Designing a minibinder against Arabidopsis homoarginine-6-hydroxylase

A protein surface rich in charged side chains is well served by water, and a binder must repay the cost of displacing that water. The site on homoarginine-6-hydroxylase 2-ODD-C23.2 from Arabidopsis thaliana posed this problem. Formed largely from loops, it mixed acidic and basic residues with a few aromatic rings and accessible backbone groups.

The target sequence was: MVIYHRKVVFTYVRAKRFYHFLNIEMVTDFKSLLPVIDISPLLAKCDDFDMAEDAGVVEVVGKLDRACRDVGFFYVIGHGISDDLINKVKEMTHQFFELPYEEKLKIKITPTAGYRGYQRIGVNFTSGKQDMHEAIDCYREFKQGKHGDIGKVLEGPNQWPGNPQEYKDLMEKYIKLCTDLSRNILRGISLALGGSPYEFEGKMLRDPFWVMRIIGYPGVNQENVIGCGAHTDYGLLTLINQDDDKTALQVKNVDGDWIPAIPIPGSFICNIGDMLTILSNGVYQSTLHKVINNSPKYRVCVAFFYETNFEAEVEPLDIFKEKHPRKETSQVAKRVVYGQHLINKVLTTFANLVENS

The starting design, a helical minibinder of 114 residues, was: DERVKRLIEFAEELLKEAEELIKNGDLEEAIKAAEWLLLEVKYLIFLARMLMEQGDLEAARRLLQAATELINAAQEIVDAALKLNPDSEEAKRLLEEVKKLIDRLEQLLEEIKN

All structures and changes in binding described here came from prediction, not measurement. Target residues are identified as such throughout, and all others belong to the binder.

At the start, helix 2 laid Trp36, Leu39, Lys42, Tyr43 and Phe46 along the target loop from Ser196 to Asp207. On helix 1, Phe10 rested against target Lys203, while Glu13 and Glu17 formed salt bridges with target Lys203 and Arg206, respectively. Arg104 on helix 4 lay against target Phe49. Each variant was made from the best design so far and compared with it.

Variant 1. Changing Phe10 to Ile, Glu17 to Tyr, and Ala66, Ala73 and Ala80 each to Leu made predicted binding stronger. Ile10 gave up the ring's contact with target Lys203 and only grazed target Arg206, while Tyr17 made no lasting contact. Having lost Glu17 as a partner, target Arg206 paired with Glu40 and lay against Leu14. Arg49 also gained a hydrogen bond to the backbone of target Phe49. The new leucines on helix 3 did not engage the target, though they may have altered the binder's own packing. All five substitutions were carried forward, with no way to divide the credit.

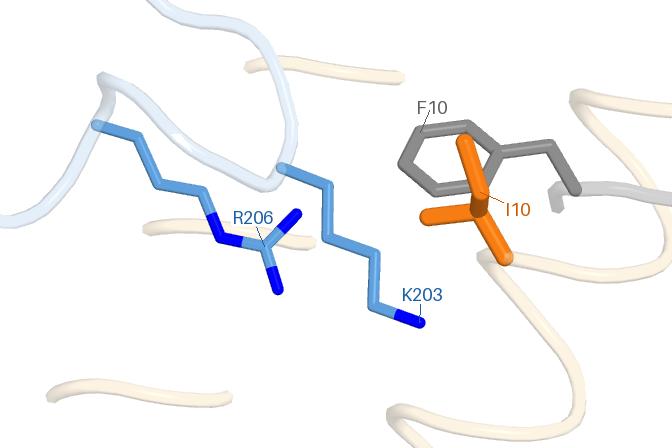
Phe10 to Ile, with the old side chain in gray, the new one in orange, and target Lys203 and Arg206 in blue. The close-ups each come from a single predicted structure, whose polar contacts are dashed; the discussion ignores those that don't recur across predictions.

Variant 2. Ile10 to Phe and Tyr17 to Glu, both returns to starting residues, came out behind in the prediction. Phe10 recovered its contact with target Lys203, and Arg3 paired with target Glu322. However, Glu17 did not regain its salt bridge, and Leu14 lost touch with target Arg206. Ile10 and Tyr17 thus appeared useful as a pair despite their scant direct contact, and both stayed.

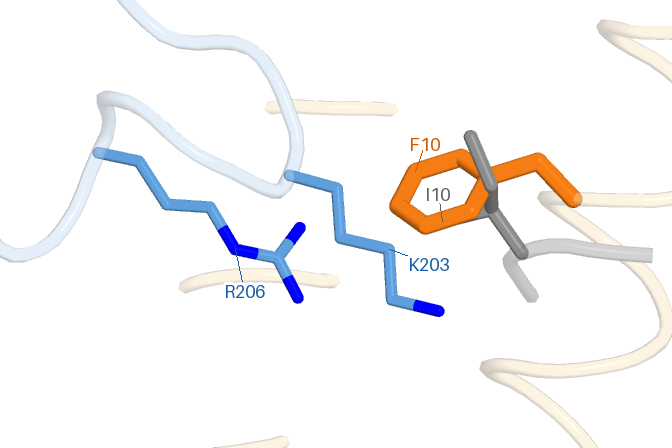
Ile10 to Phe, shown with target Lys203 and Arg206.

Variant 3. With Ile10 to Leu, Tyr17 to Glu and Ala30 to Leu, the modelled interaction got weaker. Leu10 settled against target Lys203, while neither Glu17 nor Leu30 on helix 2 found a steady partner. The salt bridge from Glu40 to target Arg206 disappeared, as did the hydrogen bond from Arg49 to target Phe49. The added nonpolar contact may not have repaid these polar losses, and the variant was set aside.

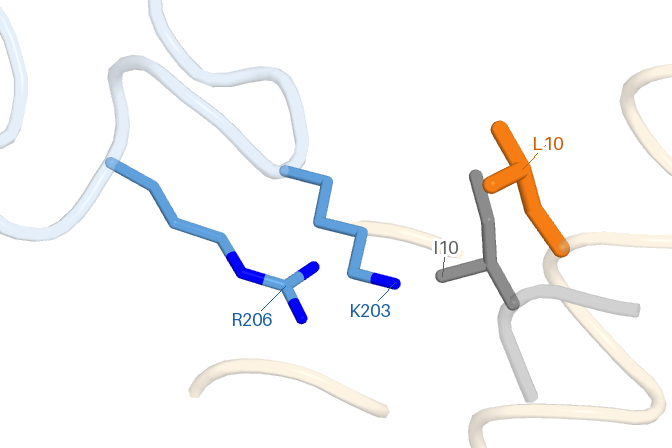
Ile10 to Leu, shown with target Lys203 and Arg206.

Variant 4. Ile10 to Trp, together with Tyr17 to Glu, gave a predicted loss and was not kept. The indole ring covered target Gly202 and Lys203, and Glu17 remained unengaged. Target Arg206 lost both Leu14 and Glu40 as partners, which plausibly outweighed the new packing and the easing of a repulsion between Lys32 and target Arg140.

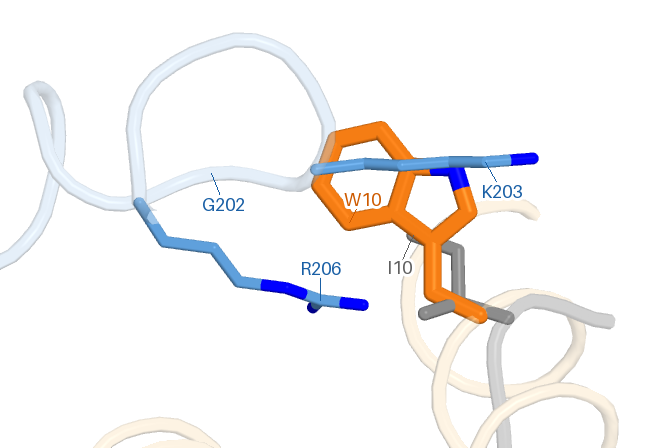
Ile10 to Trp, shown with target Gly202, Lys203 and Arg206.

Variant 5. After Ile10 to Arg, Tyr17 to Glu and Leu47 to Ala, predicted binding was slightly weaker. Glu17 now formed salt bridges with target Lys203 and Arg206, but neither Arg10 nor Ala47 held a contact. Along helix 2, Glu40, Tyr43 and Arg49 lost their links to target Arg206, Ser196 and Phe49, respectively. Better charge pairing on one helix seemed to be offset by a looser fit on the next, so nothing was carried forward.

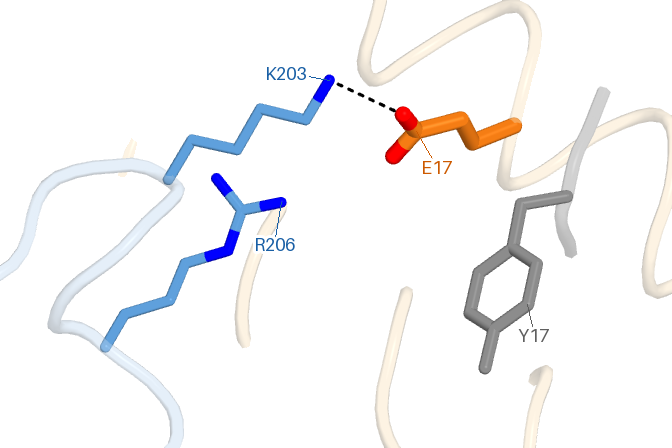
Tyr17 to Glu, shown with target Lys203 and Arg206.

Variant 6. Ile10 to Glu, Tyr17 to Asp and Leu47 to Ala produced a slight predicted loss and were dropped. Acidic side chains might have suited the target's Lys203 and Arg206, yet neither new carboxylate formed a stable contact, and Glu40 lost its bridge to target Arg206. Adding opposite charge to this part of the binder did not guarantee an ion pair.

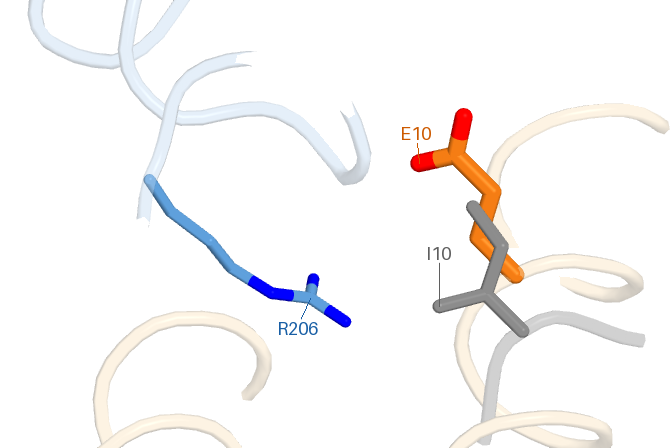
Ile10 to Glu, shown with target Arg206.

Variant 7. Ile10 to Ala and Leu101 to Ala brought a large predicted gain, and both were retained. Ala10 no longer reached the target, while Ala101 on helix 4 lay against target Phe49 as the leucine had. Arg49 lost its hydrogen bond to that same target residue. These contacts did not explain the gain. Smaller side chains may have let the helices sit more comfortably on the target, but neither substitution was tested alone.

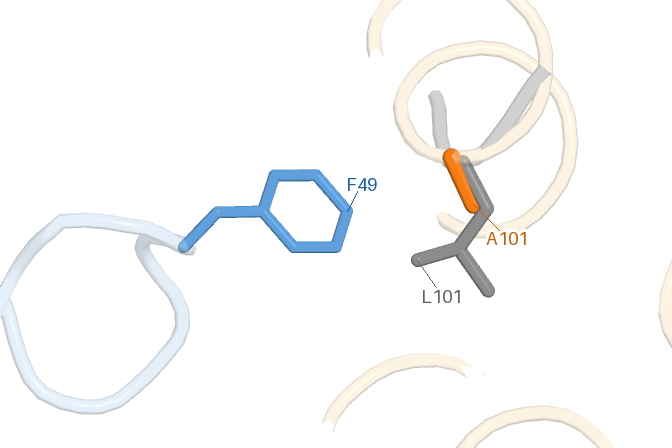
Leu101 to Ala, shown with target Phe49.

Variant 8. The combination of Ala10 to Leu, Tyr17 to Glu and Ala101 to Leu came out far behind in the prediction and was discarded. Leu10 met target Lys203, Glu17 brushed target Arg206, and Asp26 paired with target Lys143. Yet Leu101 made only glancing contact with target Phe49, and Ile45 lost that ring altogether. Leucine had been able to pack there earlier, so it was not excluded, but alanine perhaps left more room for helices 2 and 4 to share the ring.

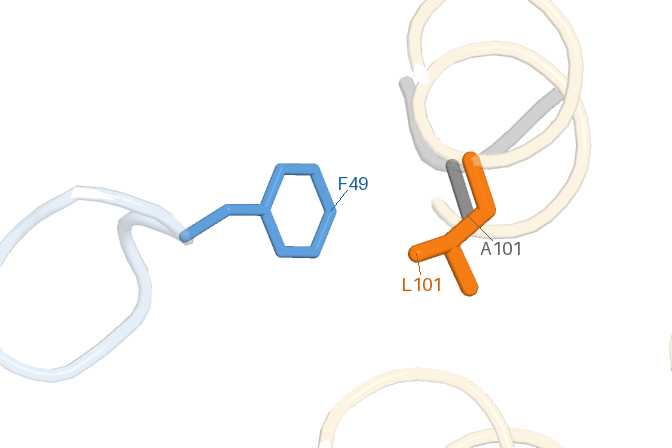
Ala101 to Leu, shown with target Phe49.

Variant 9. Tyr17 to Glu with Leu47 to Glu left predicted binding about the same. Glu17 replaced Glu40 as the partner of target Arg206, and Trp36 and Lys42 gained hydrogen bonds to the target backbone at Arg206 and Asp47. Against this, Glu47 placed a negative charge beside target Glu199, which lost its hydrogen bond from Tyr43. The effects appeared to cancel, and the best design so far stood.

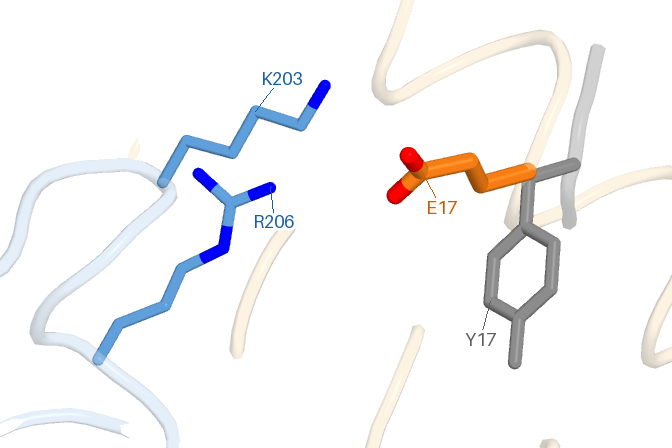
Tyr17 to Glu, shown with target Lys203 and Arg206.

Variant 10. With Ala10 to Arg, Leu39 to Ile and Leu47 to Tyr, the modelled interaction got stronger. Arg10 lay over target Gly202 and hydrogen-bonded to the backbone of target Tyr198 and Glu201, despite the nearby positive charge of target Arg206. Where Leu47 had made no steady contact, Tyr47 rested on target Ser196 and formed hydrogen bonds to its backbone and to target Glu199, taking over the latter from Tyr43. Ile39 kept the leucine's contacts with target Tyr198 and Glu201. Farther out, Arg6 paired with target Glu322 and Glu28 with target Lys143. Long hydrogen-bond donors plausibly suited the loop's exposed carbonyls, although Arg10 had found no partner in variant 5 and so seemed to depend on its surroundings. All three substitutions were carried forward.

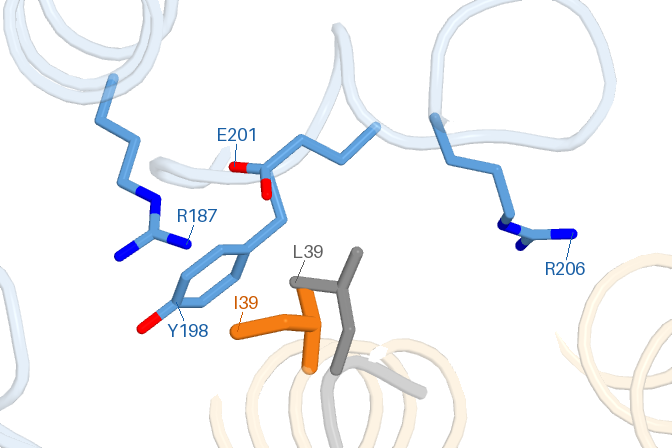
Leu39 to Ile, shown with target Arg187, Tyr198, Glu201 and Arg206.

Variant 11. Glu19 to Lys, made alone, caused no appreciable change in the prediction and was not adopted. Neither side chain at this helix 1 position engaged the target. Elsewhere, Lys32 paired with target Asp207 and Phe46 reached target Ala52 and Gly195, while Glu28 lost target Lys143. The sign of the charge at position 19 seemed to matter little.

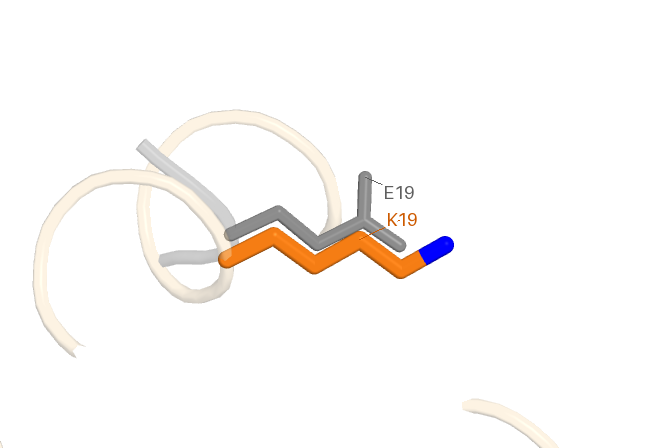
Glu19 to Lys, with no target residue near enough to be drawn.

Variant 12. Tyr17 to Glu, Glu35 to Asp and Ile45 to Phe came out roughly level in the prediction, and none was kept. Glu17 only skimmed target Arg206, and position 35 stayed out of contact. Phe45 lay against target Phe49 as isoleucine had, while Lys100 replaced Ala101 against that ring and Glu28 lost its bridge to target Lys143. The aromatic side chain apparently rearranged this patch without improving it.

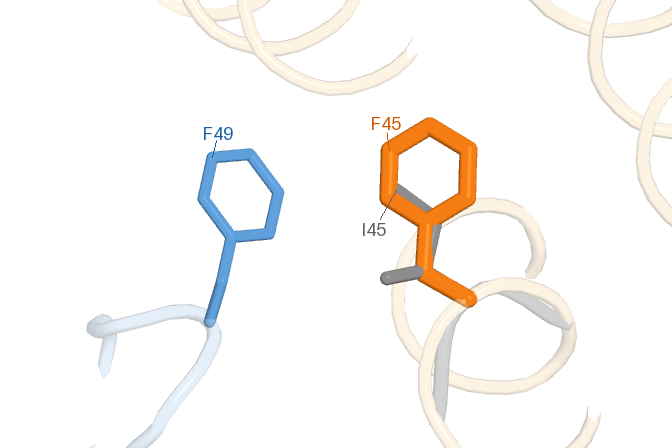
Ile45 to Phe, shown with target Phe49.

Variant 13. Glu2 to Pro, Glu40 to Asp and Leu80 to Ala weakened predicted binding and were set aside. Positions 2 and 80 had no steady target contact before or after, and Asp40 preserved the salt bridge to target Arg206. However, Arg6 lost target Asp318 and Glu322, Arg10 lost its hydrogen bond to target Tyr198, and Glu97 approached the like charge of target Asp47. Extra packing by Phe46 and Tyr47 evidently did not compensate. The shorter acid may have held its partner at the cost of shifting helix 1, though the other substitutions could also have contributed.

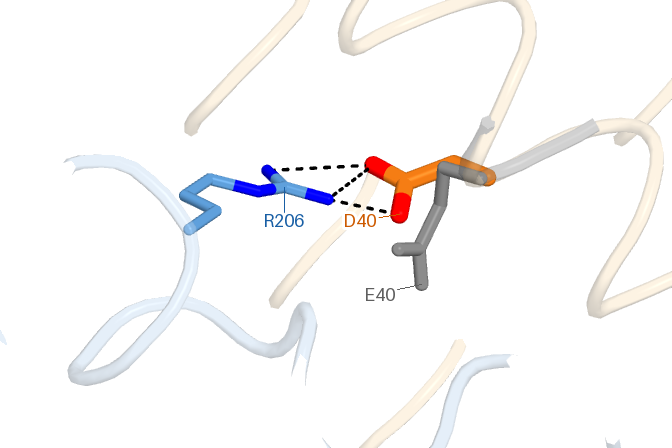
Glu40 to Asp, shown with target Arg206.

Variant 14. Ile22 to Leu with Glu40 to Asp gave a predicted loss and was not retained. Position 22 remained off the interface, and Asp40 again paired with target Arg206. Although Asp26 and Phe46 gained contacts, Arg6 lost its bridge to target Glu322, and Arg10 lost its hydrogen bonds to target Tyr198 and Glu201. Similar losses in both Asp40 variants suggested that the reach of glutamate mattered, although that substitution was never isolated.

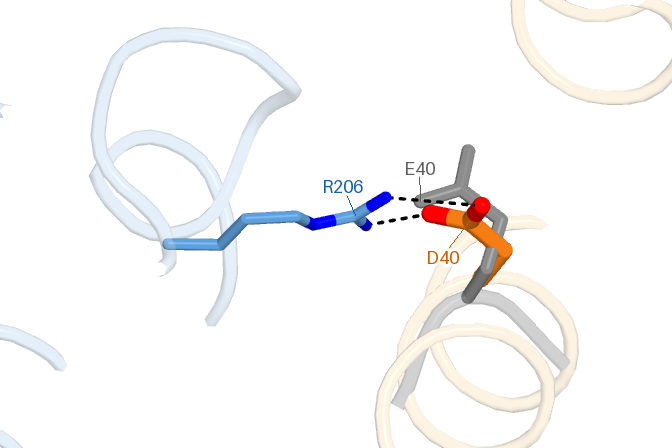
Glu40 to Asp, shown with target Arg206.

The best design overall was variant 10, which came out far ahead of the start in the prediction and had a confidently modelled interface. It differed from the starting design in carrying Arg10, Tyr17, Ile39, Tyr47, Leu66, Leu73, Leu80 and Ala101.

Its sequence was: DERVKRLIERAEELLKYAEELIKNGDLEEAIKAAEWLLIEVKYLIFYARMLMEQGDLEAARRLLQLATELINLAQEIVDLALKLNPDSEEAKRLLEEVKKAIDRLEQLLEEIKN

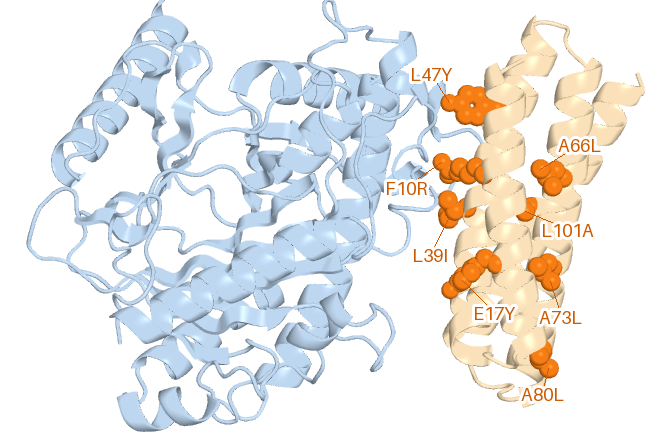
The final complex, with the target in pale blue, the binder in pale orange, and side chains that differ from the start as orange spheres.

The predictions favored a binder whose helix 2 covered the target loop from Ser196 to Asp207 with aromatic and aliphatic side chains: Trp36, Ile39, Tyr43 and Phe46. They also favored long donors, Arg10 and Tyr47, that reached the loop's backbone, and a small residue at position 101 that shared target Phe49 with Lys42, Ile45 and Arg104. Salt bridges surrounded this packing in the model. Glu13, Glu28 and Glu40 met target Lys203, Lys143 and Arg206, Arg3 and Arg6 met target Glu322, and Arg49 met target Asp50 and Glu53.

The predictions disfavored designs with Phe, Leu or Trp at position 10, Leu at 101 or Asp at 40, and showed no benefit in those with an acid at 17 or with Ala or Glu at 47. Because these substitutions were made in groups, each preference remained an inference, best supported in the combinations tried.